Reshaping a minibinder for a Bacillus cytoplasmic protein

The target is a cytoplasmic protein from the Bacillus cereus group, or possibly one domain of it. The site spans several strands, their neighboring loops and the side of a helix, offering a mix of hydrophobic side chains, charges and exposed backbone.

Target sequence: MKLTAKGSFEEVNEIMGMVGENKILKPKNVILEPSEDGDAFTLEITFQGEEAENNDNLSDNSIRYAIKCYEDGEFKGYYMQFNTKGIDVVPMRELAVIEDKAIAEERIKTLTEIHKIRPNHTHHFEIEEF

Starting minibinder, 75 residues: LKEKILKKLNKVEKEIKKAGFSKKVEKFLLKKAKKIREEVNNSGFDDIYYDVLMLSLMVDDLYTAFLRYKRRANQ

In silico complex, binder last:
Amino acid sequence: MKLTAKGSFEEVNEIMGMVGENKILKPKNVILEPSEDGDAFTLEITFQGEEAENNDNLSDNSIRYAIKCYEDGEFKGYYMQFNTKGIDVVPMRELAVIEDKAIAEERIKTLTEIHKIRPNHTHHFEIEEF
Amino acid sequence: LKEKILKKLNKVEKEIKKAGFSKKVEKFLLKKAKKIREEVNNSGFDDIYYDVLMLSLMVDDLYTAFLRYKRRANQ
Repeated sequence: MKLTAKGSFEEVNEIMGMVGENKILKPKNVILEPSEDGDAFTLEITFQGEEAENNDNLSDNSIRYAIKCYEDGEFKGYYMQFNTKGIDVVPMRELAVIEDKAIAEERIKTLTEIHKIRPNHTHHFEIEEF
Repeated sequence: LKEKILKKLNKVEKEIKKAGFSKKVEKFLLKKAKKIREEVNNSGFDDIYYDVLMLSLMVDDLYTAFLRYKRRANQ
């Protein structure tokens, strides 16, 4: 089964959050494509239950990494990018892949240092393999 | 400081341009690069340590985004 949606980053992120709360349907593949001018996104989610006997989605059998972000002990999502308003996260780790563990570790170090200089909340970051 | 950040950004922009992306993906990534360049050039570096860390992190995140789209393009 496939779910498709089109909207702003915030709108598609909200849909992804709702799907992530659904414990019955398990995402197999998540694709997020920008529009031509980058102001809109097309989201496509393929669910696992109908094709579970196949290998994982287009995986090359490499280990993938994502950074889990916690704020004051609450899981906020997977690290996407830093901006002047804070940390942008996504609810699906497939959209926040980091190919190398060393890159993820270095990113956590930088994020930790930034939040030491200008602390506002207690931030915690964990690497998740998948 | 500023020169090192811009040198790294230039390298990432070069990688984006030669990757063979669709027009919409290339435009999206280069638009991100342009915004980061503006932030670097407009920074007064009033808090040197913080500004270097933040701006360098933005370049690193662009490279990570580039790798994500490169992986999708190879699928």

The binder meets this surface mainly through its third helix, with help from its second. Each variant is made from the best design so far, called the parent, and compared with it. All structures and binding effects here are computed, and none has been tested experimentally.

What happens with D47S/L57W/R71H? Prediction: affinity falls sharply. In the parent, binder L57 nestles among target F82, R107, T110, L111 and I114, while binder D47 and R71 form salt bridges with target R118 and E99, respectively. The variant cannot be placed reliably on the target, so its contacts are unknown. Tryptophan may be too bulky for leucine's place, but the lost charges could matter too.

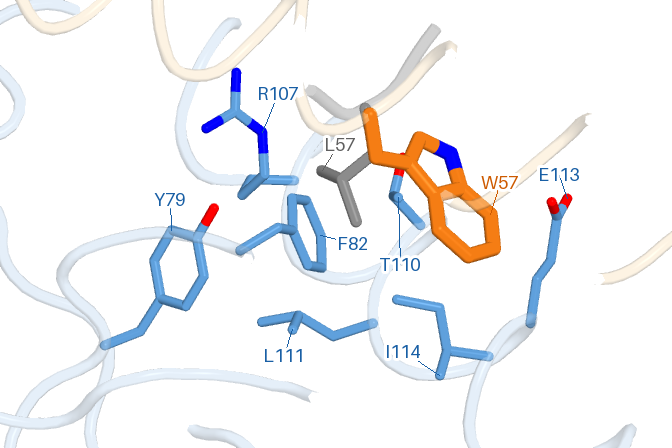
L57W beside target F82, R107, L111 and I114, with the old side chain gray, the new one orange and target residues blue. Here and below, any dashes link polar atoms that lie close in one sampled model; some don't hold up in repeat predictions, and the text doesn't count them.

What does V52T do in the third helix? Prediction: binding is essentially unchanged. Neither valine nor the similarly sized but more polar threonine keeps in contact with the target, which may explain the indifference. The starting design remains the parent.

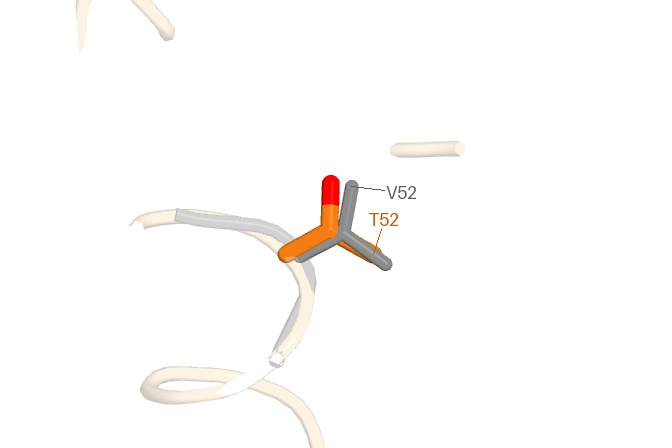
V52T, with no target residue near enough to be drawn.

How does F21L/R72Q fare? Prediction: the pair boosts binding. Near the end of the third helix, glutamine keeps arginine's hydrogen bond to the backbone of target L32 and adds packing against target I31. A backbone partner needs no charge, so a neutral amide plausibly suits this spot. Binder R68 also gains a hydrogen bond to the backbone of target M80. Binder loop position 21 has no steady target contact with either side chain, though an indirect contribution is possible. Both replacements carry forward.

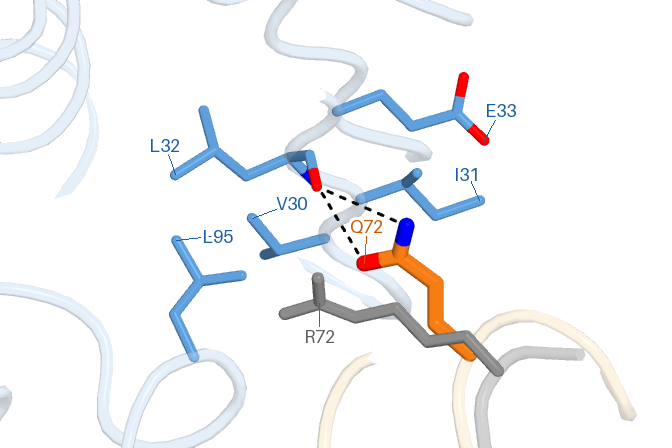
R72Q beside target I31, L32 and E33.

What follows from L53A/D61T/R71Y, all in the third helix? Prediction: a large fall in affinity. Binder D61 hydrogen bonds to target Y79 and the backbone of target F82, and pairs with target R107. Threonine keeps the Y79 bond but loses the backbone bond and salt bridge. Binder A53 still touches target I114 but no longer E113, and binder Y71 exchanges a salt bridge with target E99 for packing and a hydrogen bond to target R64. Binder R68 loses its backbone bonds as well, so the cost may be shared.

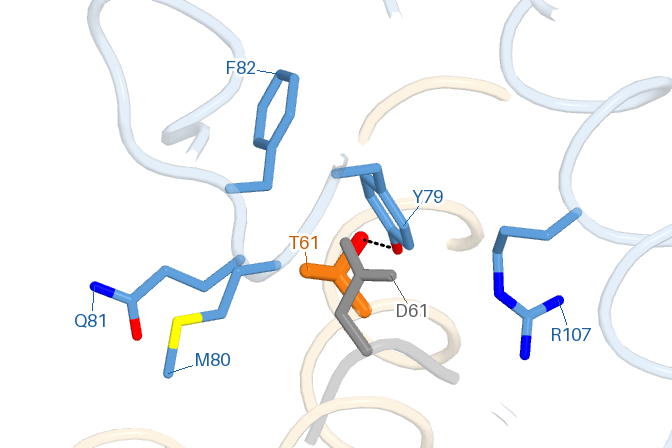
D61T among target Y79, Q81, F82 and R107.

And M54Y/L57Y, in the middle of that helix? Prediction: binding is greatly diminished. The parent's methionine and leucine both rest against target F82. No dependable arrangement of the complex emerges with the tyrosines, so crowding by two rigid rings is only a plausible explanation.

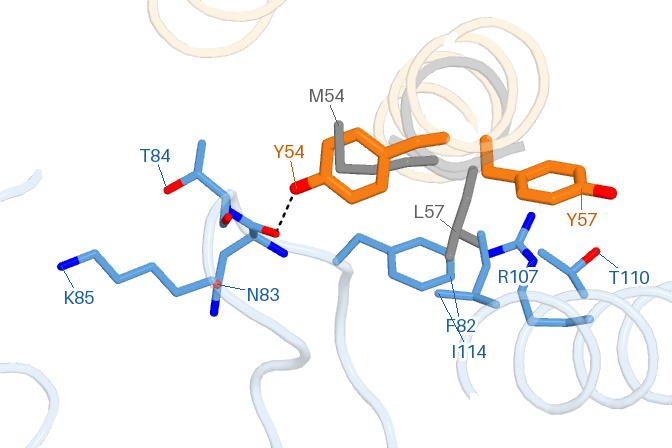
M54Y/L57Y near target F82, N83, R107 and I114.

Where does F28H/R68K/Q72E lead? Prediction: affinity falls. Binder R68 hydrogen bonds to the target backbone at M80, A96 and V97, whereas lysine only grazes target L32 and L95. Lysine lacks arginine's broad head, which can engage several carbonyl oxygens at once. Binder E72 loses glutamine's contacts with target I31 and L32, and H28 in the second helix keeps target P34 and F41 but loses G38. Any of these changes could contribute.

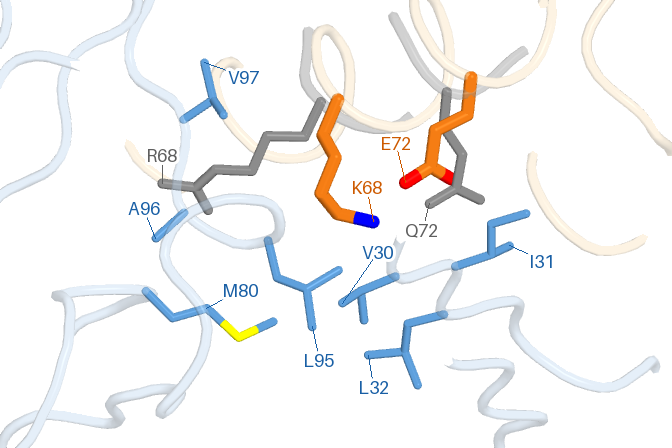
R68K/Q72E near target I31, L32, M80, A96 and V97.

What comes of Y50R/R68Y? Prediction: these replacements strongly diminish binding. Binder Y68 bonds to the backbone of target L32 and touches target L95, abandoning arginine's partners. At the other end of the helix, binder R50 keeps tyrosine's contact with target I117 but loses target R118, whose salt bridge with binder D47 also disappears. Repulsion between the two arginines may add to the damage.

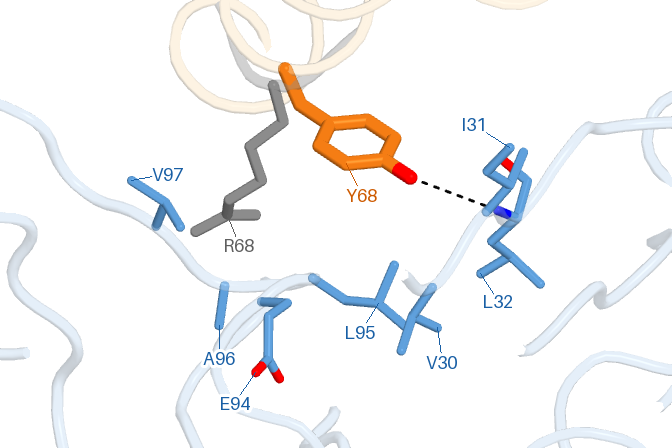
R68Y near target L32, L95, A96 and V97.

How does the interface respond to K24N/D61Y? Prediction: affinity drops steeply. Binder Y61 lies against target M80 and Q81 but makes none of aspartate's hydrogen bonds or its salt bridge, and binder K32 loses its bond to target Q81. In the second helix, N24 touches target E36 as lysine did, and adds target S35. Both variants that remove D61 point to a need for a small acidic group there, although neither changes it alone.

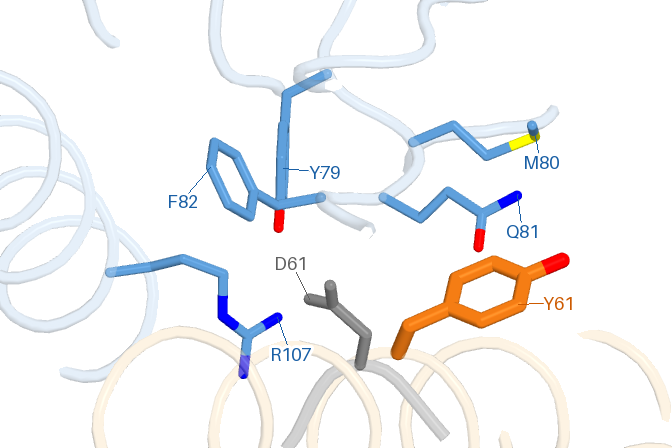
D61Y among target Y79, M80, Q81 and R107.

What is the effect of A65E alone? Prediction: affinity rises. Alanine at this third-helix position has no lasting target contact, and glutamate only brushes target Q81. Binder R71 meanwhile shifts its packing from target R64 to V97. These small changes do not clearly explain the gain. E65 joins L21 and Q72 in the new parent.

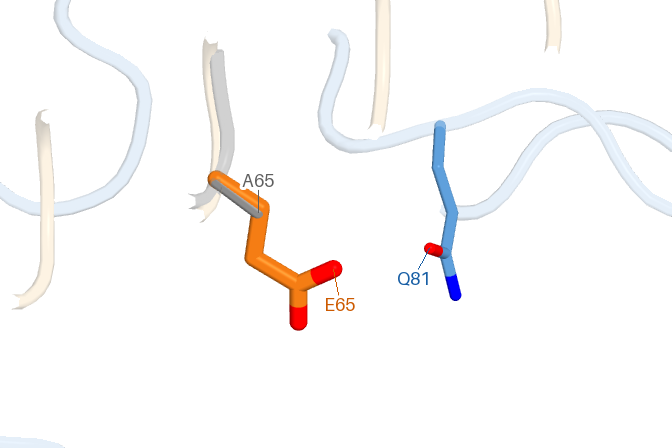
A65E beside target Q81.

What about T64H, one position earlier? Prediction: it diminishes binding substantially. Binder T64 sits against target I98 and hydrogen bonds to target R107. Histidine keeps the packing but bonds to the backbone of target V97 instead, while binder R68 loses its bonds to target M80 and V97 and turns toward target L32. The ring appears both to give up a useful partner and to displace a neighbor.

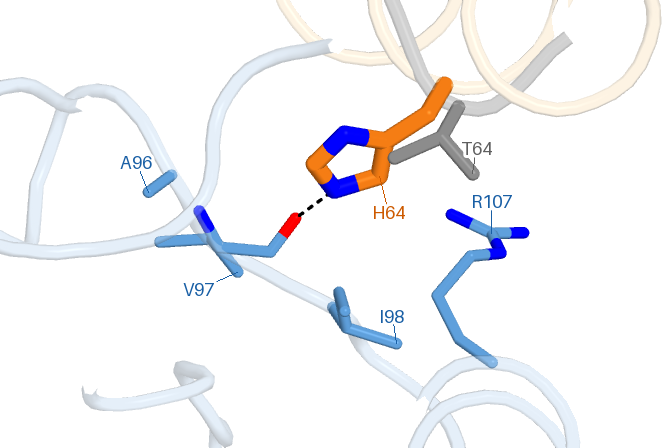
T64H near target V97, I98 and R107.

And T64V at the same position? Prediction: affinity again falls a long way. Valine is nearly threonine's shape, with a methyl in place of the hydroxyl. It cannot hydrogen bond to target R107 and makes only glancing contacts nearby, while binder D60 ends up near the like-charged target E106. Since both a larger and a similarly sized side chain do poorly, threonine's hydroxyl is probably what counts.

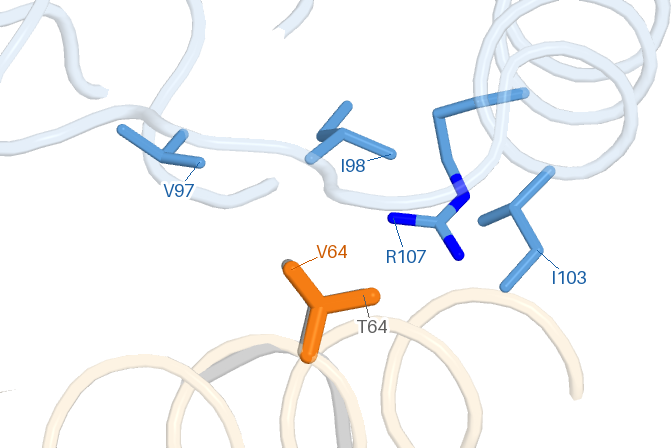
T64V near target V97, I98, I103 and R107.

How does R68Y behave on its own? Prediction: binding is much diminished. Arginine's bonds to the backbone of target M80 and V97 give way to faint contacts with target V30 and E94, and binder Q72 loses its hold on target I31 and L32. Here the loss traces to a single replacement. Tyrosine likely cannot match arginine's flexible reach and multiple hydrogen bond donors.

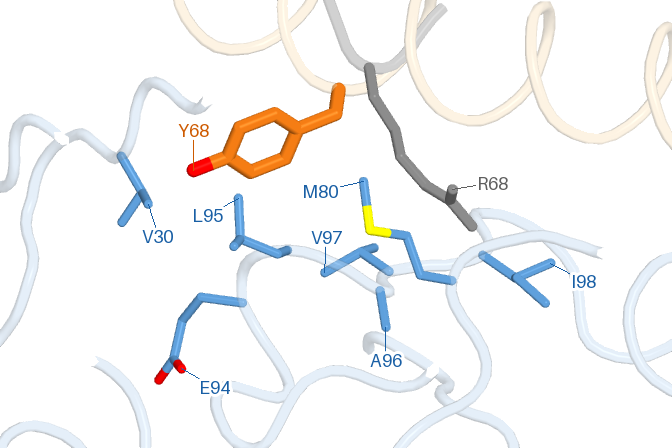
R68Y near target V30, M80, E94 and V97.

What does K24L/R68E/R71K bring? Prediction: a steep fall in affinity. Binder E68 touches target V97, but its carboxylate cannot donate the hydrogen bonds arginine made to the backbone. Binder L24 gives up a salt bridge with target E33, while binder K71 gains one with target E99. The result fits the other replacements of R68, though the companions may share responsibility.

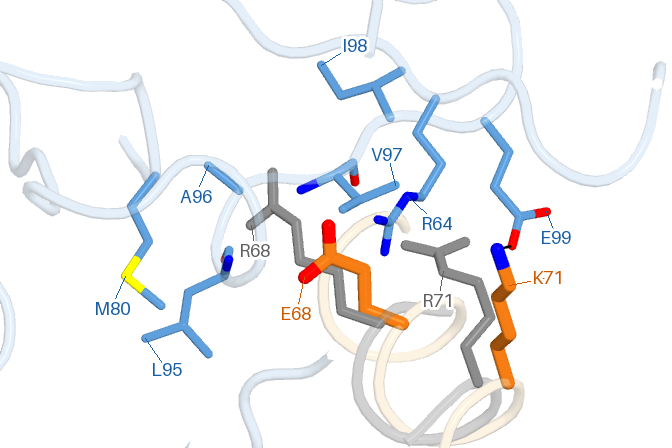
R68E/R71K near target M80, V97 and E99.

How does N41E/Y49K compare with the parent? Prediction: affinity holds about level. Binder position 41, in the second helix, has no steady target contact before or after. Early in the third helix, K49 loses tyrosine's hydrogen bond to target E113 but still leans on target I117, suggesting that the ring is dispensable. Neither replacement is kept from this variant.

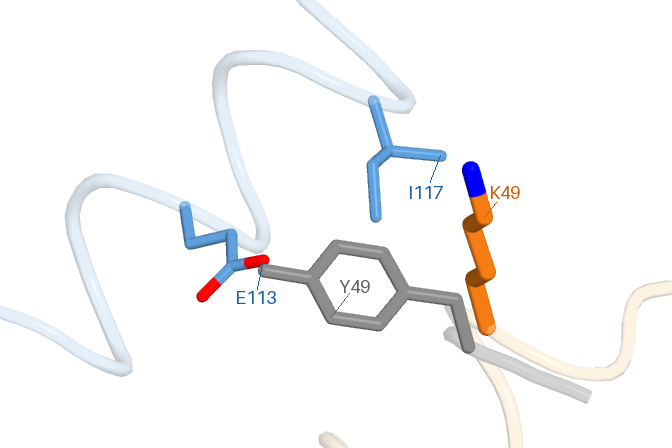
Y49K beside target E113 and I117.

What results from L53K/E65M/R71K? Prediction: the combination diminishes binding. Binder K53 retains leucine's contact with target I114 and forms a salt bridge with target E113, binder K71 pairs with target E99, and binder M65 only skims the surface, as glutamate did. However, binder Y49, R68 and Q72 lose hydrogen bonds to target E113, M80 and L32, respectively. The new salt bridges apparently cannot offset those losses and the removal of E65.

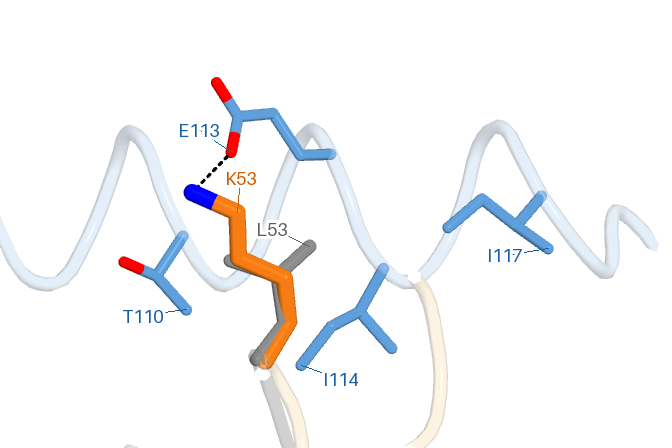
L53K near target T110, E113, I114 and I117.

Which way does L57E/Q72Y move things? Prediction: affinity falls markedly. Binder E57 gains a hydrogen bond to target Y79 and a salt bridge with target R107, but loses leucine's packing against target F82 and L111. Burying a charge in this partly hydrophobic spot may cost more than the new bonds return. Binder Y72 also loses the backbone bond to target L32, so the causes cannot be separated.

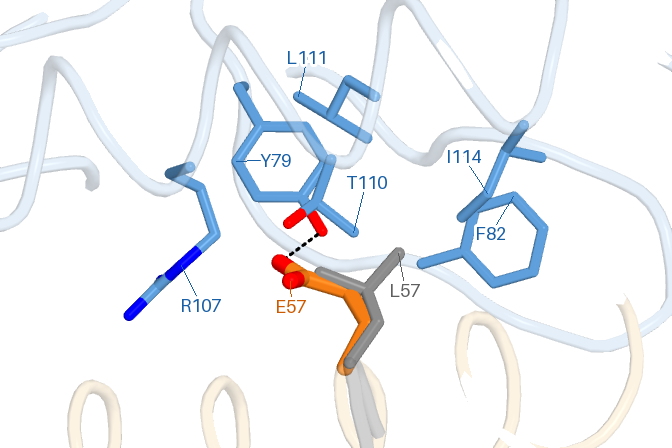
L57E among target Y79, F82, R107 and L111.

What happens with K31I/K32R/R71M? Prediction: no appreciable change in binding. In the second helix, binder I31 loses only a fleeting contact with target D37, and binder R32 preserves lysine's hydrogen bond to target Q81. Binder M71 rests on target V97 as arginine did, so a charge seems unnecessary there. The parent stays as it is.

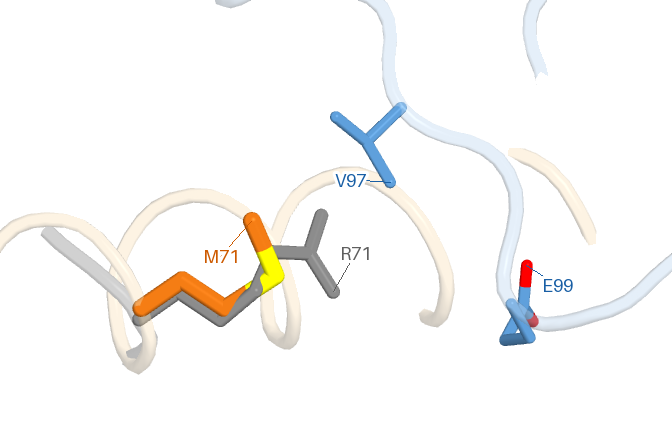
R71M beside target V97 and E99.

How does L1E/V40I/Y49K turn out? Prediction: the set boosts binding. Binder K49 stays against target I117 and this time forms a salt bridge with target E113 in place of tyrosine's hydrogen bond, while binder K24 loses its bridge to target E33. Binder positions 1, at the chain's tip, and 40, in the second helix, have no steady target contacts before or after. The new charge pair may help, but Y49K gave no gain alongside N41E, so indirect effects of the other replacements may matter. All three are kept.

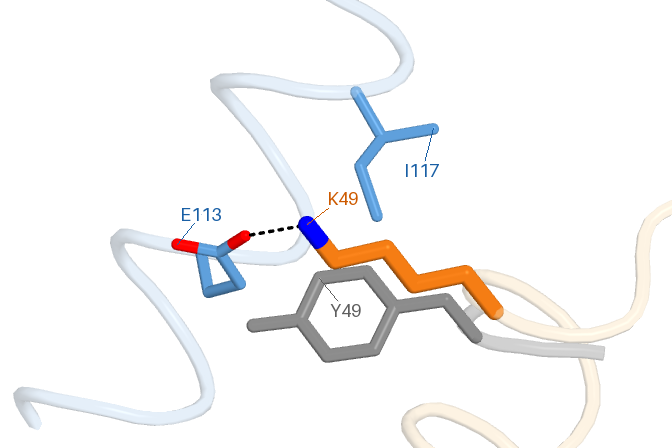
Y49K with target E113 and I117.

That variant is the best design overall. It carries L1E/F21L/V40I/Y49K/A65E/R72Q, has a confidently modeled interface and is predicted to bind far better than the start.

Final sequence: EKEKILKKLNKVEKEIKKAGLSKKVEKFLLKKAKKIREEINNSGFDDIKYDVLMLSLMVDDLYTEFLRYKRQANQ

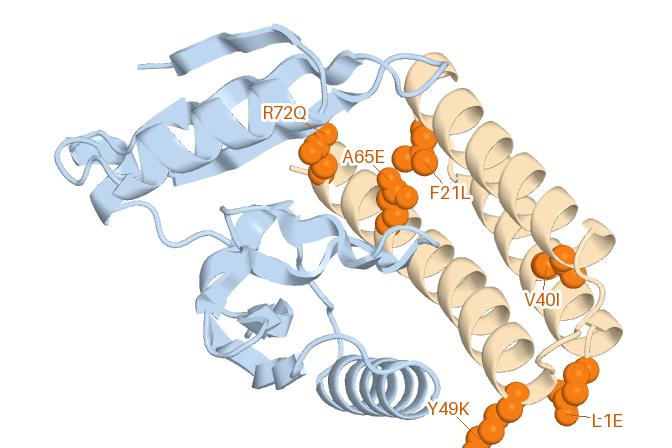
The final complex, with the target pale blue, the binder pale orange and side chains that differ from the start as orange spheres.

For this target, the predictions favor a helix that combines modestly sized hydrophobic side chains with precisely placed polar ones. The clearest evidence is for binder T64, whose hydroxyl meets target R107, and binder R68, which reaches the target backbone at M80 and V97. Combined replacements also support a small acid at binder position 61, beside target Y79 and R107, and aliphatic side chains at 53, 54 and 57, over the patch around target F82 and I114.

Around that core, the predictions favor binder E65 and, with less certain individual credit, Q72 against the backbone of target L32 and K49 near target E113. Binder positions 31, 32, 41, 52 and 71 appear to allow some variation. The changes to avoid are large rings or a charge at 57, loss of the acid at 61, and replacement of T64 or R68. Extra salt bridges are not expected to help when they come at the expense of hydrophobic packing or hydrogen bonds to the target's backbone.